# Mutating a nanobody against UPF0102 protein D6759_17895

The target is UPF0102 protein D6759_17895 from Chloroflexota.

Target sequence: MSDPRRGLGRRGEELAARELIRRGYRLRARNWRCAIGEVDIVAEQGEWLVFVEVRTRRGNRFGSPEASITPAKQARLIQVAEAYLEAHHLSDVAWRIDVVAVEMTSQGKLVRVEVYENAVTGEWSV

Starting nanobody, numbered sequentially along the chain: QVQLVESGGGLVQAGGSLRLSCAASGSISSALFMGWYRQAPGKQRELVAAIISSGRTKYADSVKGRFTLSRDNAKNTVYLQMNSLKPEDTAVYYCNVYLKDEYWGQGTQVTVSS

Structure prediction before any mutation:
């Protein structure tokens, strides 16, 4: 129950949420789940519906091969987003998937938050 | 469980074409992810092409316009049509399908001579 990475993940998601709000996103949902999987944050920015995957990194793990999201994980995020759209009858809305990278020290102190807009959906063509 | 069997690899001259096939022992119509990876000697395995259930596709920049991924759900087969082949395309090509679990083929060698 005292897994530091579990508590780190929760704090990372909270820090990501705060940064998105600071950048003018309006949050719609946290931890939305369906049969296929889950997405960390659903938000709006302007007329865009934005699905957000939060990646939390601890210590000096910059440039780790795991920092990039695998093609299989990208596919799952797209399908969860599409499930959200179907469940909420949003077939005509512009949407994308952003990635937020949260870097913290081993003690949980924030180092930086980076937002990568369209980091998943921009890699896949209709 | 599902088995994937690749075929269609071989030796080809630069500028030539090959068509890789990946036959699945079961239905792939509900697959989350279907695609091809490749691994050249001394390099990491990289995605070549993929398609997901909604029809969206992803291609590596190095193969865009030359390679085409397709599927035939009735035959439970995924294809990779490779045109305008270059020596840099030399690698072992692996079929990858994600249903409830992830499945990989054994790999098929593609060698492009100059």
């Amino acid at each position: 129950m005292s897994d530091p990475r579990r508590g780190l993940g929760r704090r990372g998601e909270e820090l990501a949420a705060r940064e998105l709000i600071r950048r003018g996103y309006r949050l719609r949902a946290r931890n939305w789940r369906c049969a296929i999987g889950e997405v960390d944050i659903v938000a709006e920015q302007g007329e865009w519906l934005v699905f957000v995957e939060v990646r939390t990194r601890r210590g000096n793990r910059f440039g780790s091969p795991e920092a990039s999201i695998t093609p299989a994980k990208q596919a799952r995020l797209i399908q969860v987003a599409e499930a959200y759209l179907e469940a909420h009858h949003l077939s005509d809305v512009a949407w994308r998937i952003d990635v937020v990278a949260v870097e913290m020290t081993s003690q949980g102190k924030l180092v930086r938050v980076e937002v990568y807009e369209n980091a998943v959906t921009g890699e896949w063509s209709v | 469980q599902v088995q994937l069997v690749e075929s269609g690899g071989g030796l080809v001259q630069a500028g030539g074409s090959l068509r890789l096939s990946c036959a699945a022992s079961g239905s792939i119509s509900s697959a989350l992810f279907m695609g091809w990876y490749r691994q050249a000697p001394g390099k990491q395995r990289e995605l070549v092409a993929a398609i997901i259930s909604s029809g969206r596709t992803k291609y590596a920049d190095s193969v865009k316009g030359r390679f085409t991924l397709s599927r035939d759900n009735a035959k439970n087969t995924v294809y990779l049509q490779m045109n305008s082949l270059k020596p840099e395309d030399t690698a072992v090509y692996y079929c990858n399908v994600y249903l409830k679990d992830e499945y990989w083929g054994q790999g098929t060698q593609v060698t492009v001579s100059s």

All structures and binding outcomes here are computed predictions, with no measurements behind them.

## Step 1: F33L+S53R

The binder's Phe33, in CDR1, lies against target Pro71, Ala72, Ala75 and Trp124, while Ser53 in CDR2 hydrogen-bonds to target Gln79. The double mutant outperforms the start in silico and becomes the reference.

Leu33 keeps all of those partners except Ala75, which binder Leu32 picks up, and Arg53 only grazes Gln79. These contacts do not readily explain the gain, and neither mutation can be credited alone.

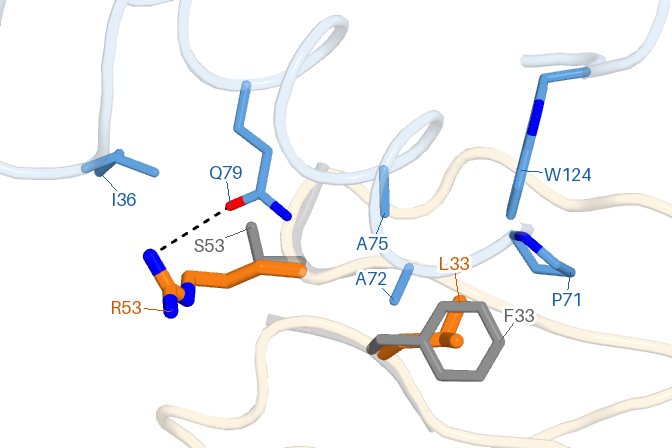
F33L+S53R, with old side chains gray, new ones orange, and target residues including Pro71, Gln79 and Trp124 blue. Here and below, any dashes link polar atoms that lie close in one sampled model; the text follows the consensus of the predictions, so the two can differ.

## Step 2: G55K

Lysine replaces Gly55 of CDR2, which just brushes target Ser125. The variant is expected to be a far weaker binder, so the reference stands.

No reliable binding mode emerges. With so little contact to lose, the cause may lie within the loop, since glycine permits backbone angles that other residues resist.

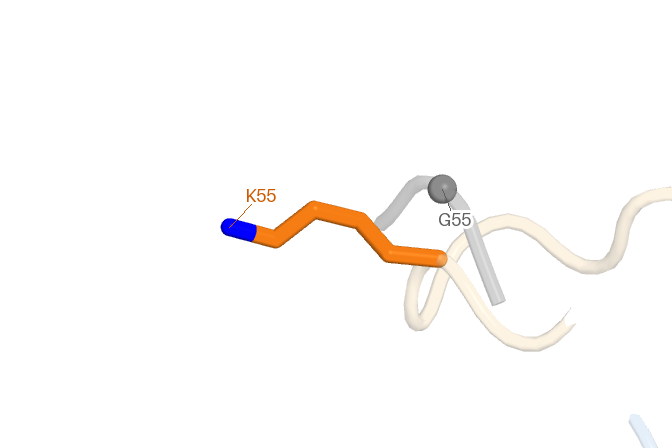
G55K overlaid on the reference pose, with no target residue near enough to draw.

## Step 3: G55N+R56I

Gly55 now changes along with binder Arg56, which forms a salt bridge with target Glu82 and rests against Trp95, Trp124, Ser125 and Val126. The pair is computed to be highly unfavorable and is dropped.

The complex cannot be modelled with confidence. Isoleucine has no charge to offer Glu82, although losing the glycine might be damaging enough.

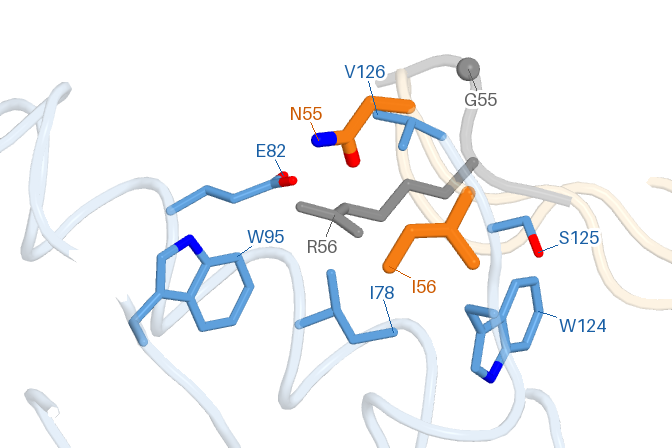
G55N+R56I on the reference pose, near target Glu82, Trp95 and Trp124.

## Step 4: I52L+R56S

Ile52 in CDR2 makes hydrophobic contact with target Ala75, Ile78 and Trp124. It becomes leucine, while the salt-bridging Arg56 becomes serine. In silico, this underperforms the reference by a wide margin.

The nanobody's placement is uncertain. Serine is probably too small to stand in for arginine, and leucine's different branching may add a packing problem.

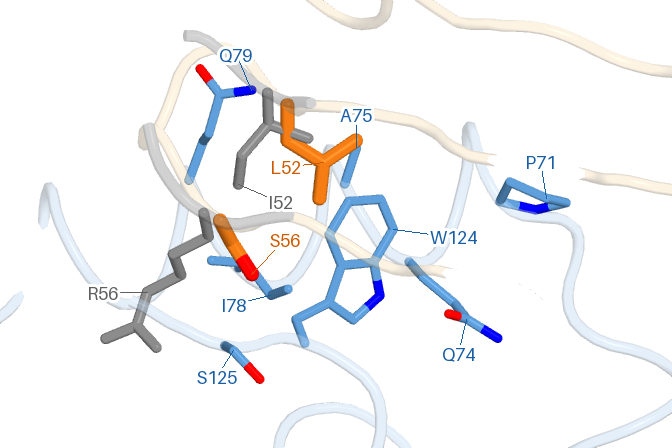
I52L+R56S superposed on the reference, beside target Ala75, Ile78 and Trp124.

## Step 5: K58Y

Binder Lys58 pairs with target Glu123, hydrogen-bonds to Gln74 and leans on Trp124. With tyrosine there, much weaker binding is expected, and lysine stays.

There is no trustworthy pose to inspect, but this mutation stands alone. The site likely suits a flexible, positive side chain that can reach Glu123 better than a rigid, neutral ring.

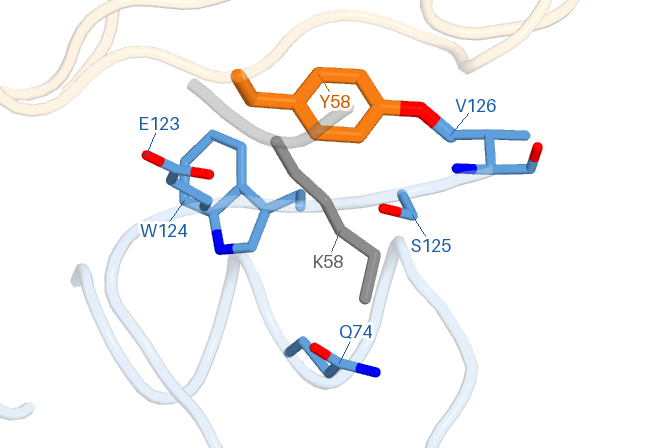
K58Y with target Gln74, Glu123 and Trp124.

## Step 6: L32V+R56N

Leu32 of CDR1 touches Ala75 and Arg76 on a target helix. It is shortened together with binder Arg56, the partner of target Glu82. The combination is computed to be strongly unfavorable and is not kept.

Val32 retains only Ala75, and Asn56 only Ser125. Losing the salt bridge and both tryptophan contacts plausibly costs most, though the valine may contribute.

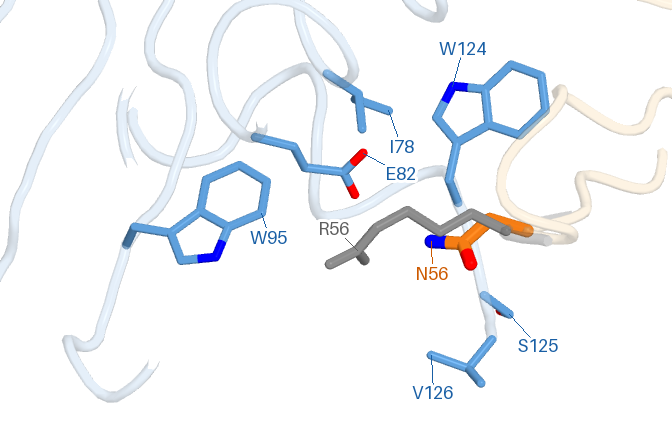
R56N amid target Glu82, Trp95, Trp124 and Ser125.

## Step 7: G55H

Histidine takes the place of binder Gly55, at the fringe of the interface near target Ser125. This variant greatly underperforms in silico, leaving the reference unchanged.

Its bound arrangement is unresolved. Two quite different side chains have now been costly here on their own, which suggests that the loop needs glycine's flexibility or small size.

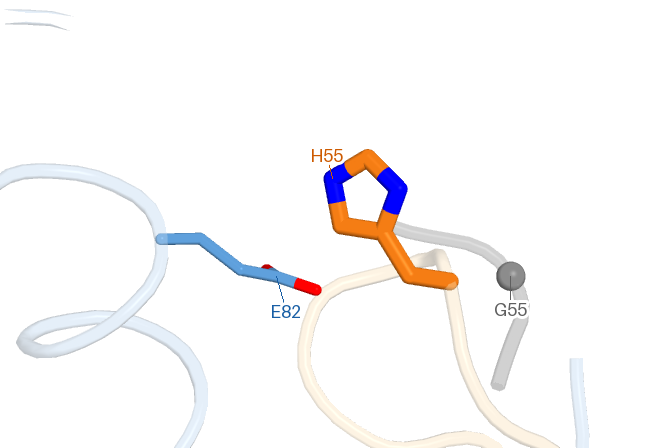
G55H placed on the reference pose, with target Glu82.

## Step 8: R56D+Y98R

Aspartate reverses the charge of binder Arg56, opposite target Glu82, and arginine replaces Tyr98 of CDR3, which contacts target Ala72. The expected result is a much weaker binder, and both mutations are discarded.

No convincing complex is predicted. Aspartate would presumably repel Glu82, while Arg98 could bring a positive charge close to target Arg76.

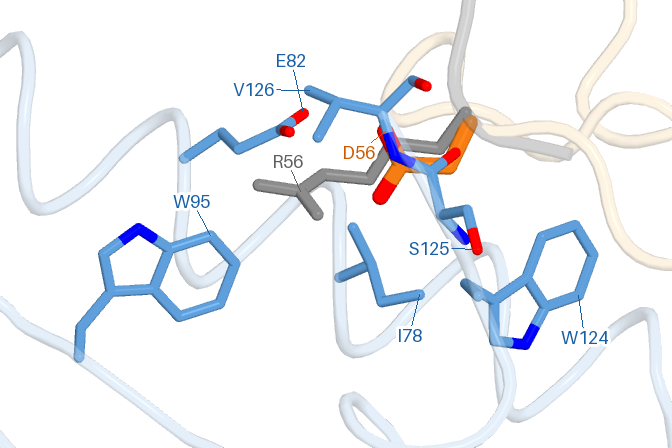
R56D laid over the reference, with target Glu82, Trp95 and Trp124.

## Step 9: L33M

Binder Leu33 sits against target Pro71, Ala72 and Trp124. Methionine here is computed to be favorable, and this design becomes the reference.

Met33 holds those contacts and adds Ala75, perhaps because an unbranched chain follows the helix surface more closely. Nearby, binder Leu32 shifts from target Ala75 and Arg76 to Ile36, binder Ile52 gains target Gln79, and binder Lys58 loses its hydrogen bond to target Gln74.

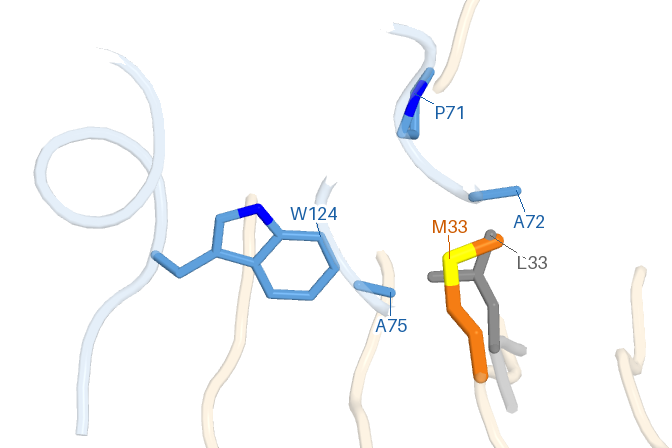
L33M against target Pro71, Ala72, Ala75 and Trp124.

## Step 10: Y98H

The binder's Tyr98, resting on target Ala72, becomes histidine. Predicted binding falls sharply, so tyrosine is retained.

The model gives no dependable pose. A smaller, more polar ring may cover the alanine poorly, but that modest contact hardly explains so large an effect.

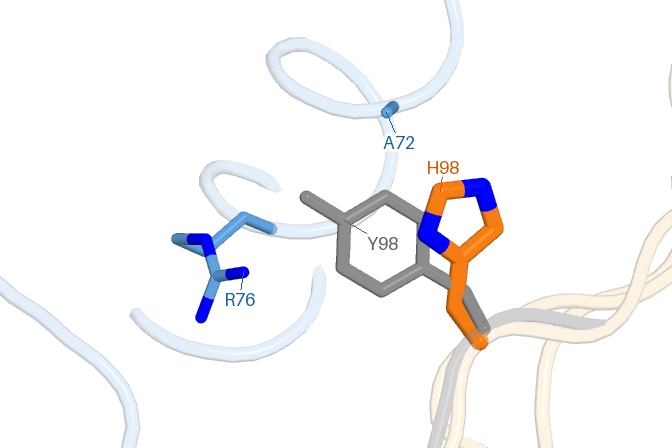
Y98H overlaid on the reference, near target Ala72 and Arg76.

## Step 11: S54G+R56Q

Both CDR2 residues engage target Glu82, Ser54 by a hydrogen bond and Arg56 by its salt bridge. Replacing them is computed to be very unfavorable, and the reference holds.

The new contacts cannot be assigned. Glycine removes the hydroxyl and glutamine the charge, probably leaving the target carboxylate poorly satisfied.

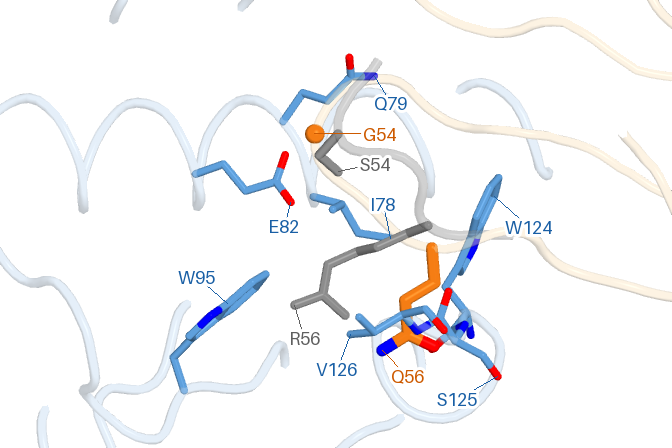
S54G+R56Q on the reference pose, around target Gln79, Glu82 and Trp95.

## Step 12: R53F+Y98R

Binder Arg53 makes only glancing contact with target Gln79, while binder Tyr98 covers target Ala72. The mutant underperforms heavily in silico and is set aside.

Its docking is uncertain. Every variant lacking Tyr98 has fared poorly, which casts suspicion on that mutation without clearing Phe53.

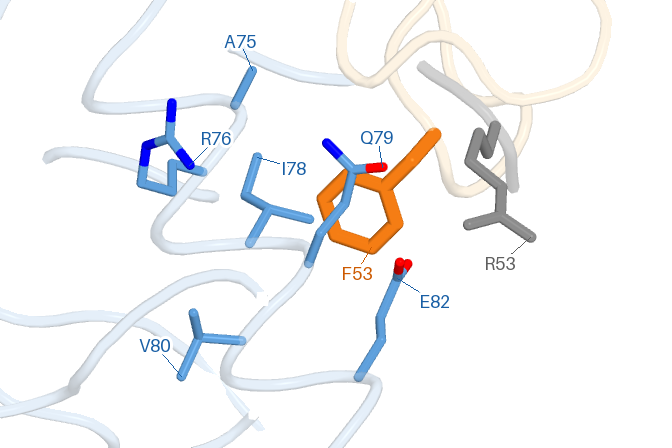
R53F superposed on the reference, beside target Arg76, Gln79 and Glu82.

## Step 13: M33L+I52L

Binder Met33 and Ile52 share target Ala75 and Trp124 as partners, and both become leucine. A far weaker binder is expected, so neither mutation is carried forward.

No pose is well supported. Leu33 was compatible with a defined interface earlier, so Leu52, or the pairing of the two, seems the likelier problem.

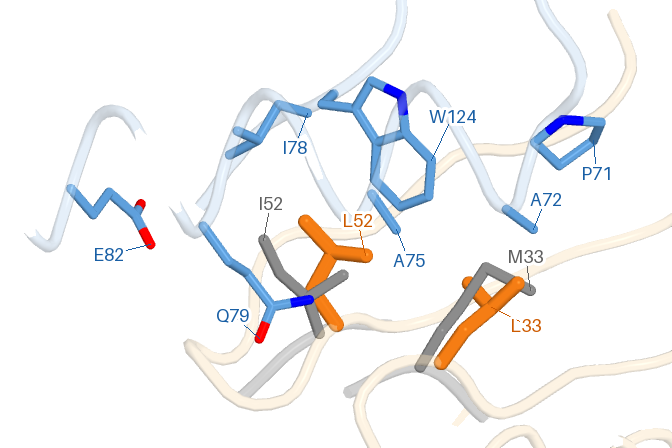
M33L+I52L with target Pro71, Ala75, Ile78 and Trp124.

## Step 14: I52S+R56Y

Serine replaces binder Ile52, which touches target Ala75, Ile78, Gln79 and Trp124, and tyrosine replaces binder Arg56 opposite target Glu82. The reference stays, as the pair is computed to be markedly unfavorable.

Without a credible complex, I can only infer that serine covers too little surface or that an aromatic ring cannot make up for the salt bridge.

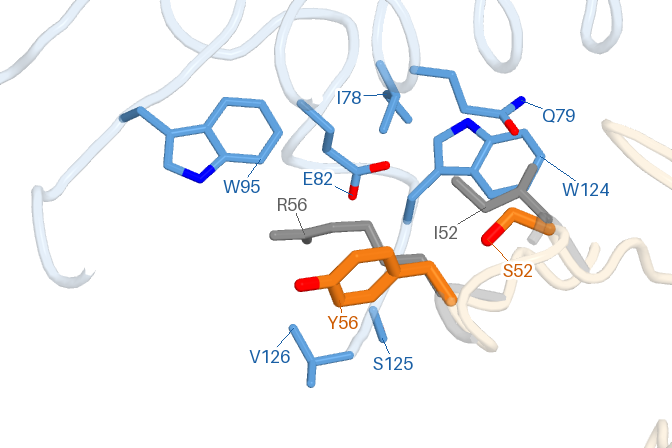
I52S+R56Y laid onto the reference, near target Ile78, Glu82 and Trp124.

## Step 15: R53N+G55S

These CDR2 residues are both peripheral, with Arg53 skimming target Gln79 and Gly55 skimming target Ser125. The variant falls far below the reference in silico and is dropped.

The binding geometry is left undefined. That would fit a loop unable to accept even serine at position 55, although Asn53 is not tested separately.

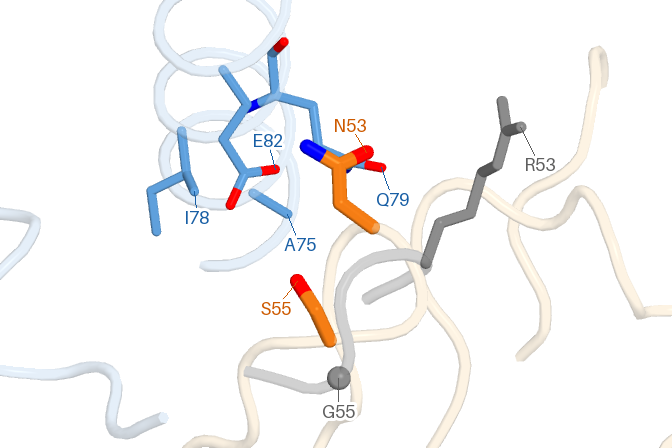
R53N+G55S on the reference pose, with target Gln79 and Glu82.

## Step 16: I52L+K58G

Binder Ile52 and Lys58 both contact target Trp124, and the lysine also pairs with target Glu123. Binding is expected to be much weaker after these mutations, which are not adopted.

The prediction settles on no clear interface. Glycine removes both charge and packing at position 58, and Leu52 again appears in a poor design, so either could be responsible.

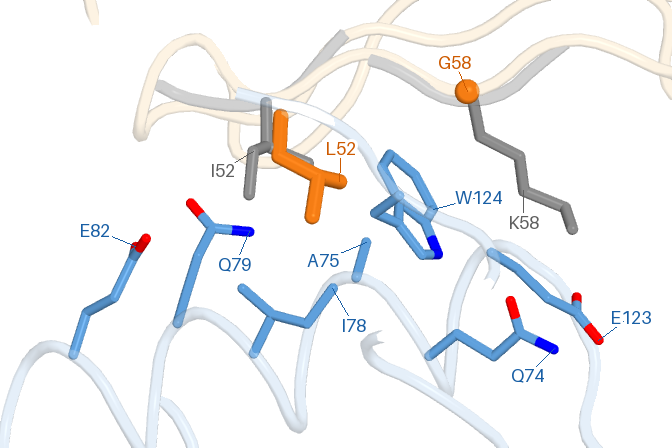
I52L+K58G overlaid on the reference, with target Ile78, Glu123 and Trp124.

## Step 17: S54V+T57V

Binder Ser54 hydrogen-bonds to target Glu82, and binder Thr57 makes a backbone-to-backbone hydrogen bond with target Ser125. Valine at both positions is computed to be highly unfavorable, and the reference remains.

No firm pose results. Val54 would lack a hydroxyl for Glu82. Val57 could in principle keep the backbone bond, so any cost there is harder to explain.

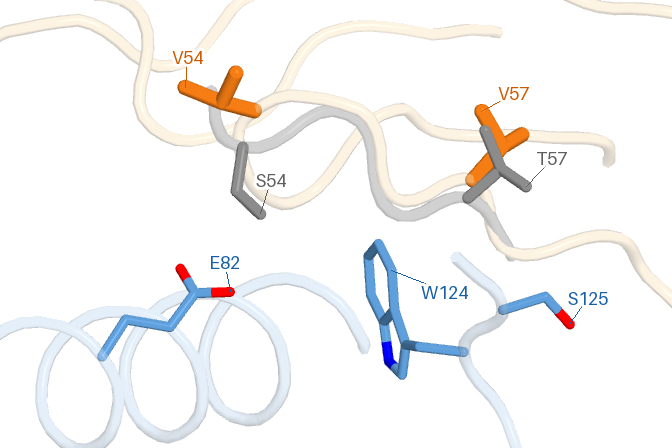
S54V+T57V placed on the reference, near target Glu82, Trp124 and Ser125.

## Step 18: L32I+I52T

Binder Leu32 contacts target Ile36 and has a backbone hydrogen bond to Gln79, while binder Ile52 meets target Ala75, Ile78, Gln79 and Trp124. This pair outperforms the reference in silico and replaces it.

Ile32 lies against target Ala75 and Arg76, and Thr52 keeps Ala75 and Trp124. Binder Arg56 takes over contact with Ile78, and binder Lys58 regains its hydrogen bond to target Gln74. Threonine shares isoleucine's beta branching, unlike leucine or serine, and may preserve the fit while making room for Arg56. The two mutations' contributions cannot be separated.

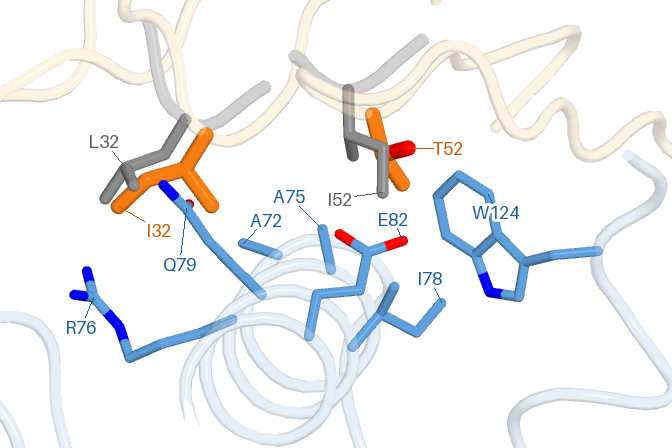
L32I+I52T with target Ala75, Arg76, Ile78 and Trp124.

## What the target wants from a binder

The best design comes from step 18. It carries L32I+F33M+I52T+S53R and is expected to be a far stronger binder than the start, with a confidently modelled interface.

Final sequence: QVQLVESGGGLVQAGGSLRLSCAASGSISSAIMMGWYRQAPGKQRELVAAITRSGRTKYADSVKGRFTLSRDNAKNTVYLQMNSLKPEDTAVYYCNVYLKDEYWGQGTQVTVSS

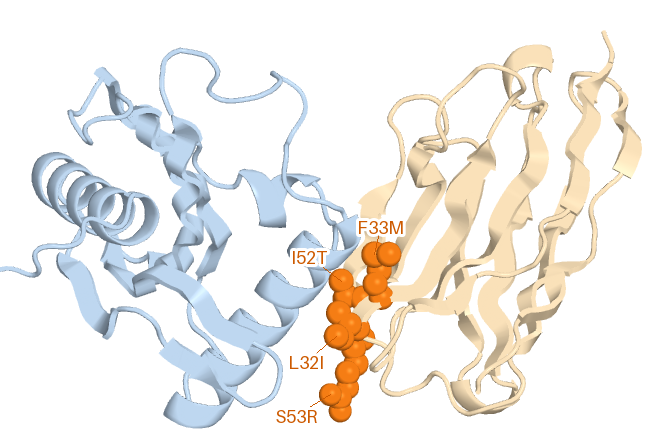
The final complex, with the target pale blue, the binder pale orange and side chains that differ from the start as orange spheres.

The predictions favor keeping the binder's CDR2 intact from position 54 to 58. That means a hydroxyl at 54 and arginine at 56 for target Glu82, glycine at 55, the backbone of 57 paired with target Ser125, and lysine at 58 for target Glu123 and Gln74. Single mutations support Gly55 and Lys58, whereas the case for the others rests on contacts and paired mutations.

Against target Pro71, Ala72, Ala75 and Trp124, they favor flexible, hydrophobic methionine at binder position 33 and tyrosine at 98, with beta-branched isoleucine at 32 and threonine at 52 as a pair. Framework Leu47 and Ala50 complete this surface but are untested.

They disfavor adding a side chain at 55, removing the positive charge at 56 or 58, and replacing Tyr98. Leucine or serine at 52 also looks risky, although each appears only alongside another mutation.